Designing a nanobody against a putative phage head-tail adaptor

Target, a putative phage head-tail adaptor: MAECRLNERIIIEELAIIQNSNGFEEEKWHEYYRCWSSFKKVKGSKFIAAKADNAENIVTFTIRYCNKVKILLDIEAINKFRINFKGHYYKLEYVDDYDQGHEWVDLKAKIIS

Starting nanobody, numbered sequentially along its chain: EVQLLESGGGLVQPGGSLRLSCAASGFTFDFYFMSWVRQAPGKGPEWVSGIHRDPGITYYARSVEGRFTISRDNSKNTLYLQMNSLRAEDTAVYYCAKGQLGLISTSVRYLDHRGQGTLVTVSS

Structure prediction before any mutation:
């Protein structure tokens, strides 16, 4: 974990429900935090097995801990944030602060689009 | 237990100013989008203004934009509303309201808690 390369840029986005000029509520996603990450995806052989039974499409973005990511550790907040990586959006499934060490945080996410 | 205690309401002439305060406790204040909501006699609640966890990011209903200023002091767990150029239609009970964790919203539908309110009366 501590030796991972942080070479992938991501944007963590925050959900807003804003009333538009017509009085209707619209979902909008605002940039919350831009950061460097390490990206990990299911390996090829494991991918074939997962595709067969539609196992989890969970990817991992590992980032450094900071005050901006503190809110993401709260399970009640998780569906109010998403990750934008190279124009693709990922739904957060859970967030792990290893042994509450406040050094590295894993953002476990599933691609949406 | 979430507690929101509004103060600063009163009677004021049209064109006057008031500053409302809301003391918050029982939750991590600086994690939440906070709002002011008002309710005039015989009407439903109306969202007035909101402020992001980052105090520089603010939102206003069209009816108050340019006249009201929302602010927060996260070190004191306090929300403020500076109301200038007050009009008779601003007469209402004003409530401090806490949003849902992680959510920004300009709609009363998504507010978890509100205080007991403070009455603002604008009358000549």
């Amino acid at each position: 974990m501590a030796e991972c390369r942080l070479n992938e840029r991501i944007i963590i986005e925050e959900l807003a429900i804003i009333q538009n000029s017509n009085g209707f509520e619209e979902e909008k996603w605002h940039e919350y935090y831009r950061c460097w990450s390490s990206f990990k995806k299911v390996k090829g052989s494991k991918f074939i097995a997962a595709k067969a039974d539609n196992a989890e499409n969970i990817v991992t973005f590992t980032i450094r801990y900071c005050n901006k990511v503190k809110i993401l550790l709260d399970i009640e907040a998780i569906n109010k944030f998403r990750i934008n990586f190279k124009g693709h959006y990922y739904k957060l499934e859970y967030v792990d602060d290893y042994d509450q060490g406040h050094e590295w945080v894993d953002l476990k996410a599933k691609i949406i689009s | 237990e979430v507690q929101l205690l509004e103060s600063g309401g009163g009677l004021v002439q049209p064109g006057g100013s008031l500053r409302l305060s809301c003391a918050a406790s029982g939750f991590t204040f600086d994690f939440y989008f906070m709002s002011w909501v008002r309710q005039a006699p015989g009407k439903g609640p109306e969202w007035v203004s909101g402020i992001h966890r980052d105090p520089g990011i603010t939102y206003y209903a069209r009816s108050v934009e340019g006249r009201f200023t929302i602010s927060r002091d996260n070190s004191k767990n306090t929300l403020y509303l500076q109301m200038n150029s007050l009009r008779a239609e601003d007469t209402a009970v004003y409530y401090c309201a806490k949003g849902q964790l992680g959510l920004i919203s300009t709609s009363v539908r998504y507010l978890d808690h509100r205080g007991q309110g403070t009455l603002v009366t604008v009358s000549s």

All structures and outcomes here come from computed predictions of the interface, not from measurements.

Round 1. What does F31R+I104D+S107R+R109K do to the starting nanobody, our first parent? In CDR1, F31 grazes target K70 and I71. In CDR3, I104 rests against target E14 and A16 and pairs its backbone with L15 and I17, while S107 hydrogen-bonds to target E25 and R109 forms a salt bridge with it. Result: The calculation strongly disfavors the set and finds no reliable pose. An aspartate beside the acidic target E14 may be repelled, though any of the swaps could contribute.

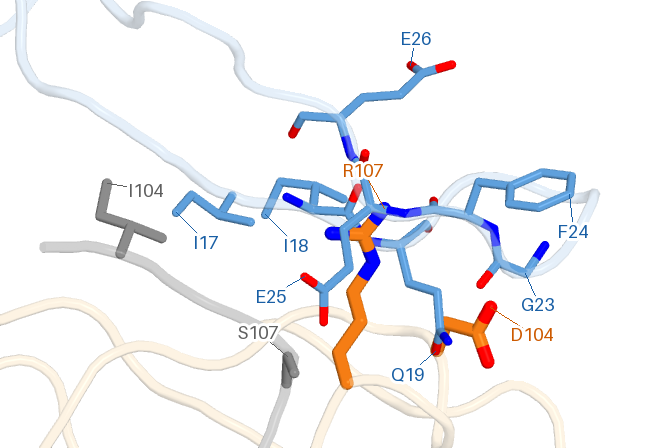
I104D+S107R laid onto the parent's pose near target I17, I18, Q19 and E25, with old side chains gray, new ones orange and target residues blue. Each close-up shows one of several predicted models, with close polar atoms joined by dashes; only those that persist from model to model count as bonds in the text.

Round 2. How does P55G+G56S+Y59W+R109K fare? In CDR2, P55 and G56 make no lasting contact, and Y59 brushes target I18 and H30. R109 pairs its charge with target E25. Result: Predicted affinity rises, and this becomes the parent. G55 and S56 remain free of steady contacts, W59 grazes target I18, and K109 only just reaches target E25. Elsewhere, binder F31 and L101 gain packing against target K70 and E76, respectively. A better overall fit may be the reason, but no single swap can be credited.

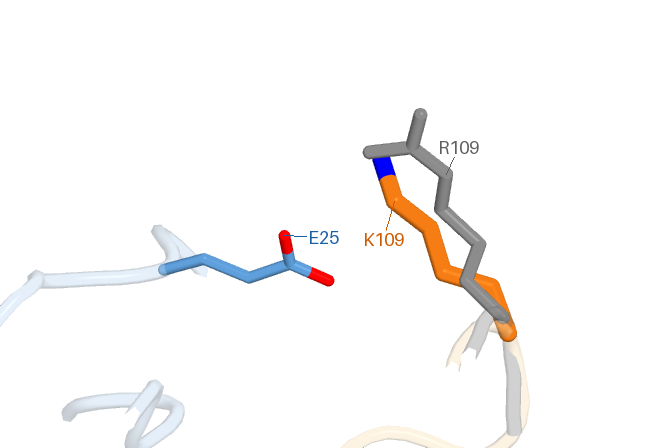
R109K beside target E25.

Round 3. What happens with L101P? This CDR3 leucine lies against target I71, D74, E76 and A77, a largely helical patch. Result: The modelled interaction gets stronger, and the swap is carried forward. P101 keeps the packing with target E76 and A77, and its backbone gains a hydrogen bond to target K80. Proline restricts backbone motion, so it may hold the loop in a shape that suits this bond.

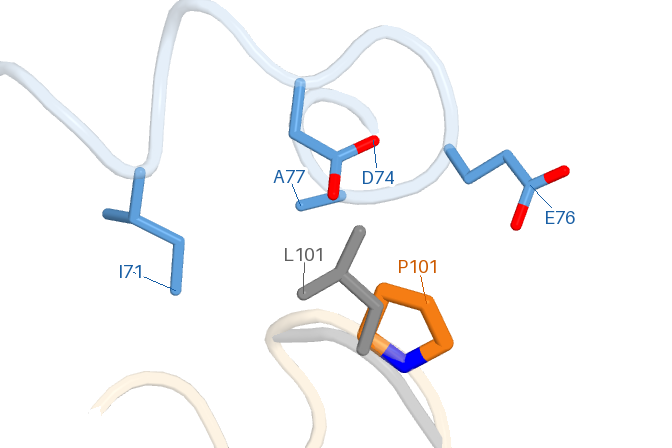
L101P with target I71, D74, E76 and A77.

Round 4. What comes of adding a side chain with G102F? The CDR3 glycine only skims target L15, I71, A77, K80 and F81. Result: Predicted affinity is essentially unchanged, and the parent stays. F102 settles against target I71, D74, E76 and A77, and binder I57 and W59 reach target H30. However, binder F31 loses its packing with target K70 and I71, as does R53 with I71. The gains and losses appear to cancel.

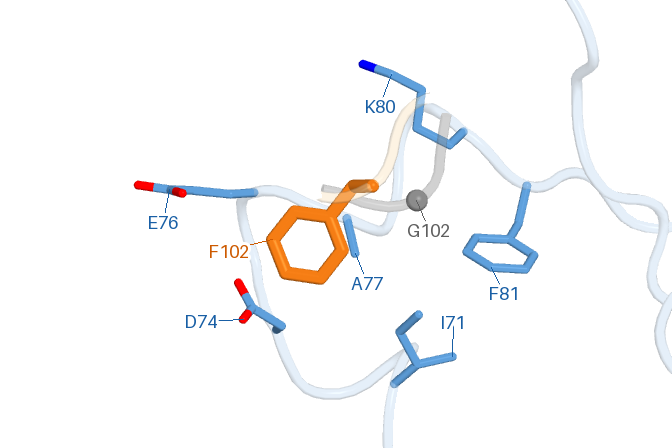
G102F among target I71, D74, E76, A77, K80 and F81.

Round 5. How does W59V+I104F compare with the parent? W59 now leans on target I18, and I104 lies along the target strand from E14 to I17. Result: Predicted affinity falls sharply, with no dependable pose. A rigid ring at 104 may crowd the backbone pairing, although the smaller side chain at 59 could also matter.

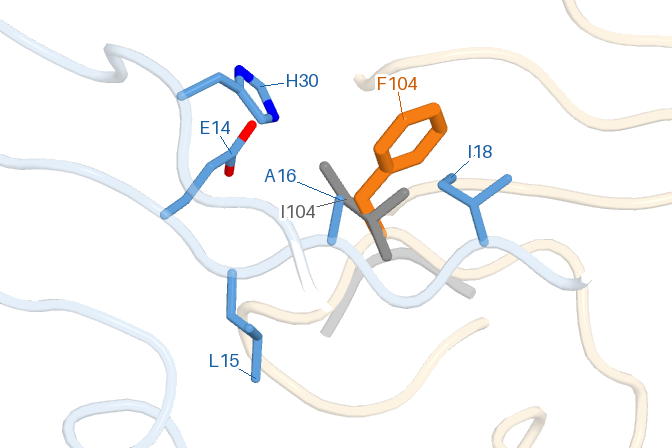
I104F near target E14, L15, A16, I18 and H30.

Round 6. What is the effect of W59M+P101A+L103I+Y110K? W59 touches target I18, and P101 meets target E76, A77 and K80. Also in CDR3, L103 nestles among target L15, I17 and K80, while Y110 covers target I17 and hydrogen-bonds to E25. Result: The combination is heavily disfavored by the calculation, which cannot place it with confidence. Altering several contacts together probably removes too much support, but their separate costs are unknown.

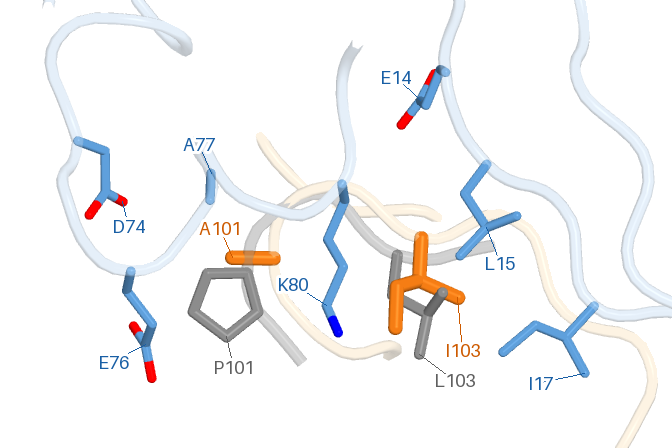
P101A+L103I with target L15, I17, E76, A77 and K80.

Round 7. What does T106Y do alone? This CDR3 threonine pairs its backbone with target I17, rests on I18 and hydrogen-bonds to the backbone of Q19. Result: The modelled interaction gets much weaker, and no convincing pose emerges. Where two backbones run so close together, a tyrosine ring is probably too bulky.

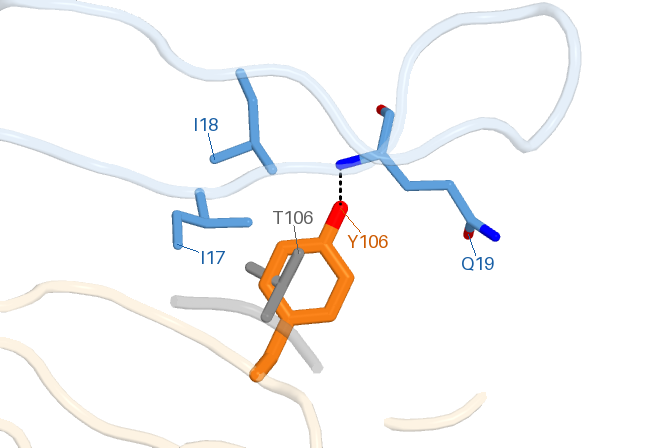
T106Y alongside target I17, I18 and Q19.

Round 8. How do the two isoleucines of H52I+Y110I fare? H52 in CDR2 hydrogen-bonds to target E14, and Y110 contacts target I17 and E25. Result: There is a large fall in predicted affinity. I52 merely grazes target E14 and H30, I110 has no steady partner, and binder P101 slips off target E76. New packing of binder R53 with target Y32, and of I57 and I104 with target H30, does not compensate. Isoleucine side chains cannot hydrogen-bond to the glutamates, which likely explains part of the loss.

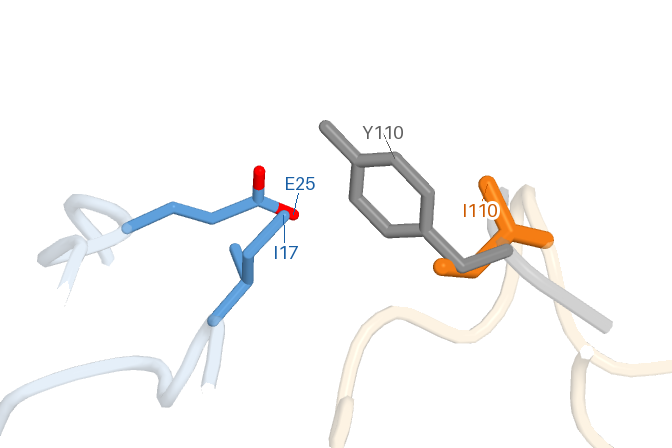
Y110I with target I17 and E25.

Round 9. What follows from F31Y+P101L+S105I+T106A? F31 lies on target K70 and I71, and P101 meets target E76, A77 and K80. In CDR3, S105 hydrogen-bonds to the backbone of target I17, and T106 spans target I17 to Q19. Result: The calculation disfavors this set by a wide margin. Y31 and I105 make only glancing contacts, and L101 retains just target A77. A106 still touches target I18 and pairs with the backbone of I17 and Q19, so the cost may lie more in the looser packing and lost hydrogen bonds at the other positions.

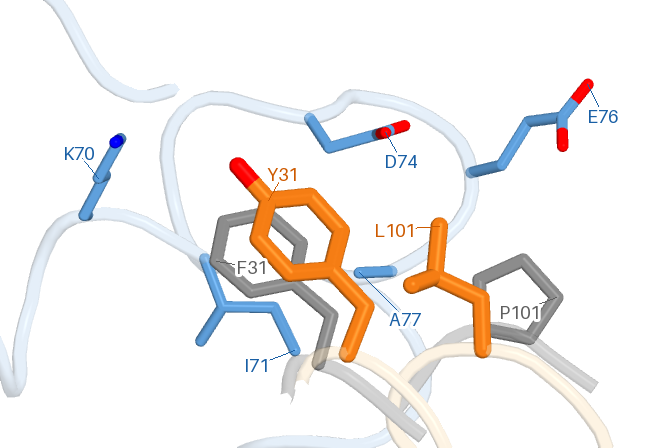
F31Y+P101L near target K70, I71, D74, E76 and A77.

Round 10. What about L103Y by itself? The leucine sits among target L15, I17 and K80. Result: Predicted affinity drops steeply, leaving no trustworthy pose. The target's aliphatic side chains, together with the lysine's hydrocarbon stem, probably form a niche that fits leucine better than a long, flat ring with a polar tip.

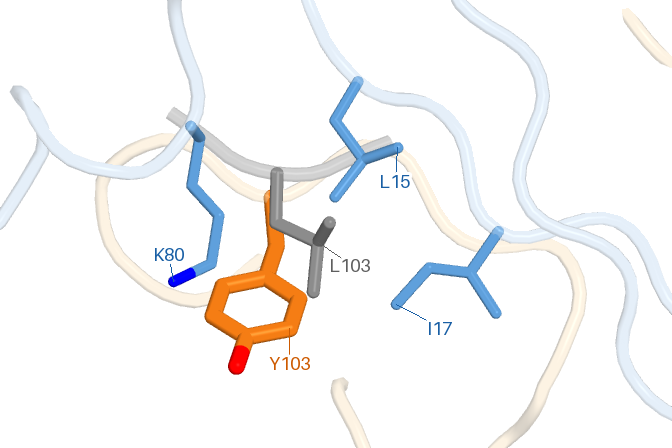
L103Y among target L15, I17 and K80.

Round 11. How does that swap behave within F31Y+L103Y+S105V+S107H? In the parent, F31 contacts target K70 and I71, L103 fills its niche, and S105 and S107 hydrogen-bond to target I17 and E25, respectively. Result: The modelled interaction is far weaker, and the pose is uncertain. L103Y did comparable harm alone and may be enough to explain this.

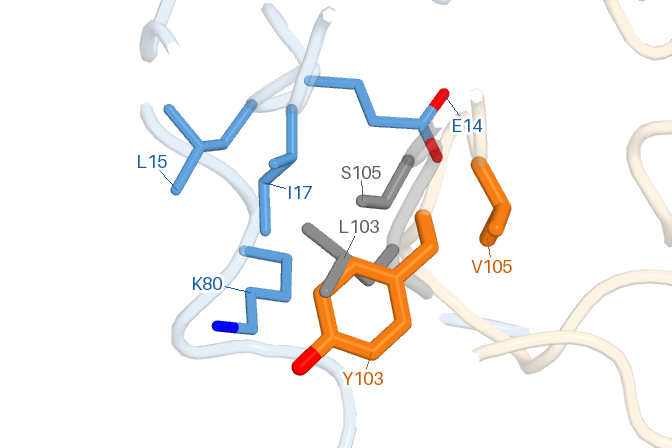
L103Y+S105V with target E14, L15, I17 and K80.

Round 12. What does R53V+P101M change? R53 in CDR2 forms a salt bridge with target E14 and leans on I71. P101 touches target E76 and A77 and hydrogen-bonds to K80. Result: Predicted affinity falls. V53 makes no lasting contact, M101 lies against target I71, D74 and A77 without the K80 bond, and binder I104 picks up target H30. The missing salt bridge and a more flexible CDR3 are both plausible causes.

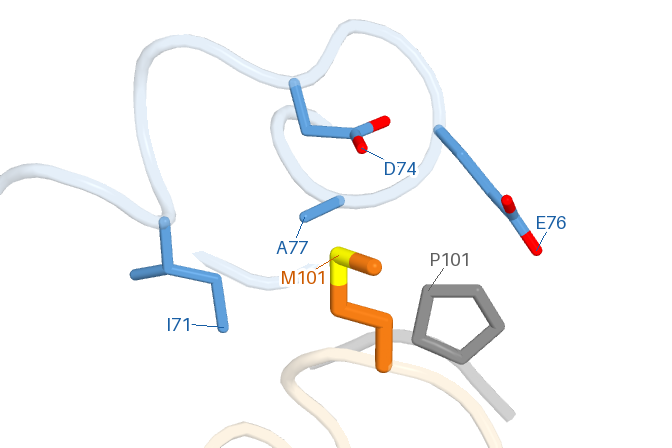
P101M beside target I71, D74, E76 and A77.

Round 13. Where does F31M+I104H lead? F31 rests on target K70 and I71, and the I104 side chain on target E14 and A16. Result: The pair is strongly disfavored by the calculation, with no reliable placement. A flat, polar histidine may substitute poorly for branched, nonpolar isoleucine, though its effect cannot be separated from that of F31M.

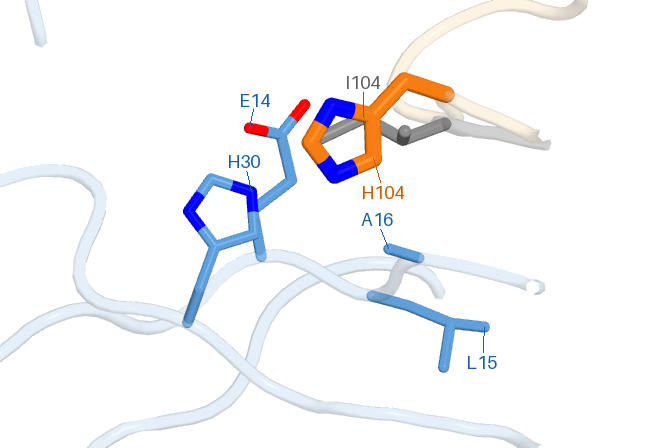
I104H near target E14, L15, A16 and H30.

Round 14. What happens with the two aromatics of I104Y+K109F? I104 follows the target strand from E14 to I17, and in this parent K109 lies against target E25 in a salt bridge. Result: The modelled interaction weakens greatly, and no clear pose is found. The ring at 104 may fit badly, and phenylalanine at 109 offers the glutamate neither a charge nor a hydrogen bond.

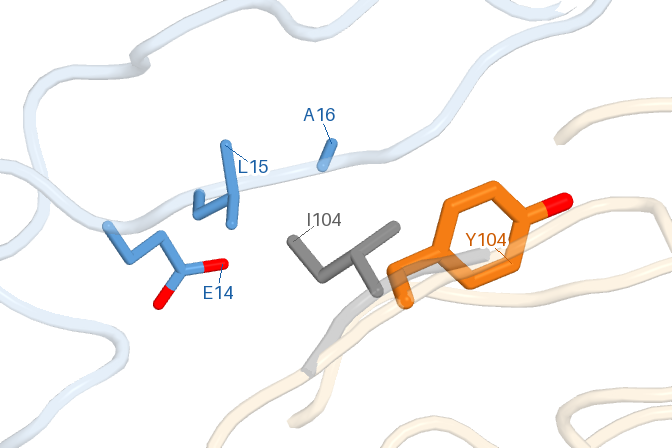
I104Y with target E14, L15 and A16.

Round 15. How does T106F, a ring without a hydroxyl, compare? The threonine hydrogen-bonds to the target backbone at I17 and Q19 and touches I18. Result: Predicted affinity is much lower. F106 still touches target I18 but loses those bonds. Binder S105 and P101 also lose their hydrogen bonds to target I17 and K80, while H52 gains packing with target Y32. Since tyrosine fares similarly, bulk that displaces the loop is the likely cause.

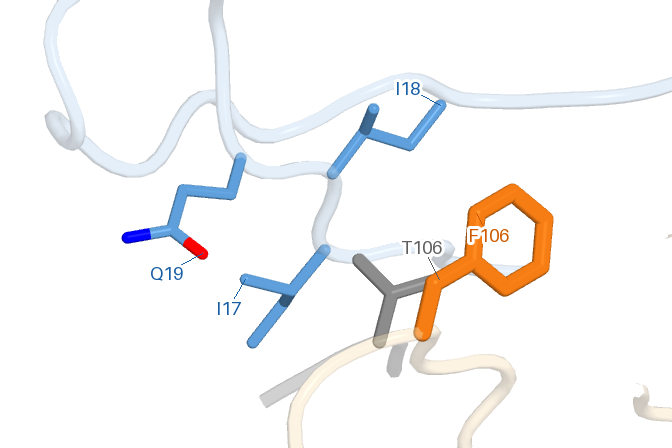
T106F alongside target I17, I18 and Q19.

Round 16. What does introducing a charge with L103D do? The leucine contacts target L15, I17 and K80. Result: The calculation heavily disfavors the swap and yields no credible pose. Any attraction to target K80 seems too small to repay the lost nonpolar packing and the cost of stripping water from a carboxylate.

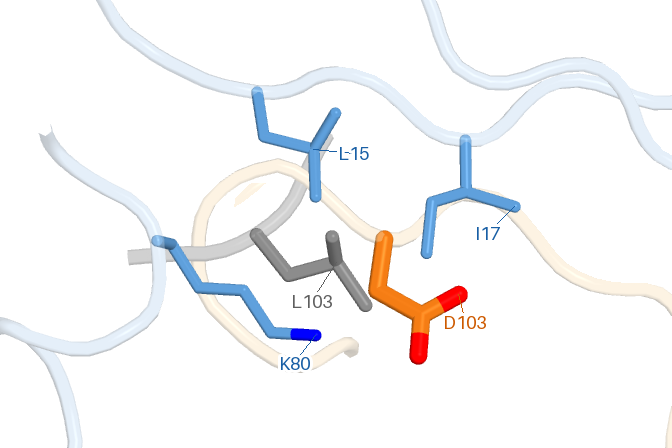
L103D among target L15, I17 and K80.

Round 17. How do the smaller side chains of F31N+L103V fare? F31 covers target K70 and I71, and L103 reaches target L15, I17 and K80. Result: The modelled interaction gets weaker, and the pose shifts. N31 has no steady contact, V103 only brushes target I17, and binder P101 loses its hold on target E76, A77 and K80. Binder D54 gains a salt bridge to target K68, while H52 and W59 meet target Y32 and H30. The shorter side chains may be unable to anchor the original arrangement.

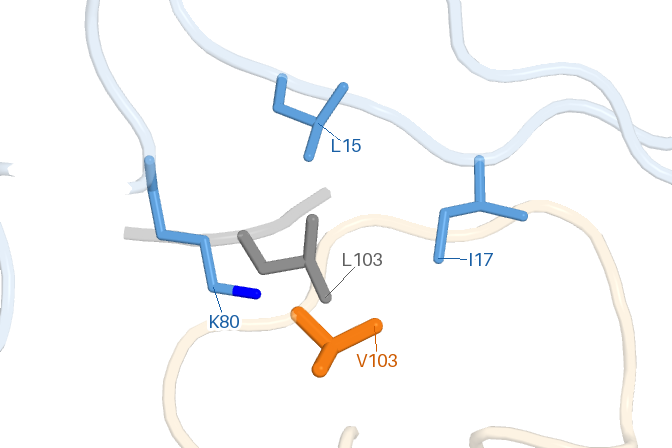
L103V with target L15, I17 and K80.

Round 18. What is the effect of I57T+K109N? I57 in CDR2 has no steady target contact, and K109 forms its salt bridge with target E25. Result: The pair is favored by the calculation and becomes the parent. T57 likewise lacks a steady contact, N109 hydrogen-bonds to target E25, and binder Q100 gains packing against target K80. A neutral hydrogen-bond donor appears sufficient at 109, but either swap could account for the gain.

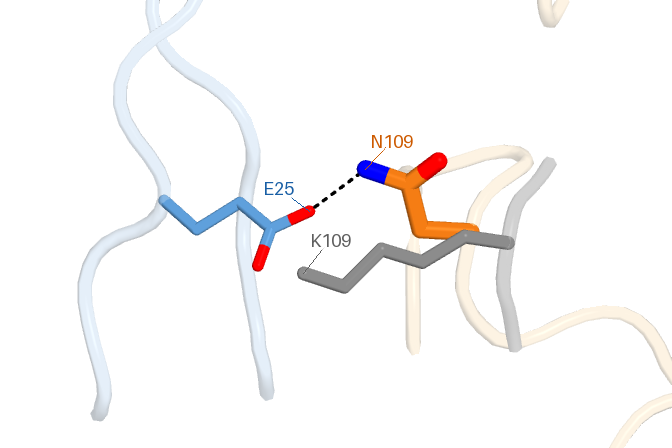
K109N beside target E25.

The best design overall comes from round 18 and carries P55G+G56S+I57T+Y59W+L101P+R109N relative to the start. Its predicted affinity is far higher than the starting nanobody's, and its interface is modelled with confidence.

Final nanobody: EVQLLESGGGLVQPGGSLRLSCAASGFTFDFYFMSWVRQAPGKGPEWVSGIHRDGSTTWYARSVEGRFTISRDNSKNTLYLQMNSLRAEDTAVYYCAKGQPGLISTSVNYLDHRGQGTLVTVSS

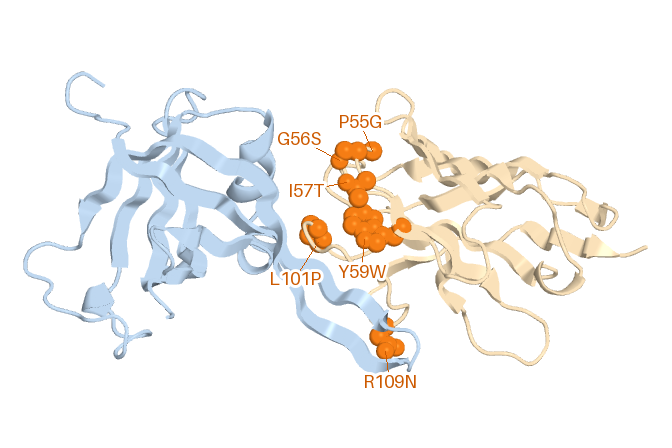
The whole final complex, with the target pale blue, the binder pale orange and side chains that differ from the start as orange spheres.

What does this target want from a binder? The predictions favor a CDR3 that runs along the target strand from L15 to Q19, with binder I104, S105 and T106 hydrogen-bonded to its backbone. They favor leucine at 103 against target L15, I17 and K80, and a compact residue such as threonine at 106. Isoleucine at 104 also looks worth keeping, although every replacement there comes with other swaps.

On the target's helices, the predictions favor proline at binder 101, beside target E76, A77 and K80. The best design also keeps the nonpolar ring of F31 against target K70, I71 and D74, and its Q100 hydrogen-bonds to target K80. The target's glutamates appear to want polar partners: binder H52 and R53 for E14, and S107 and N109 for E25, with Y110 lying across target I17 and E25.

The clearest things to avoid, according to the calculation, are aromatic rings at 106 and tyrosine or aspartate at 103. Combined swaps also argue, less directly, against rings or aspartate at 104 and aliphatic replacements at 52, 53 and 110. Extra bulk at 102 brings no predicted benefit, apparently because its new contacts displace existing ones.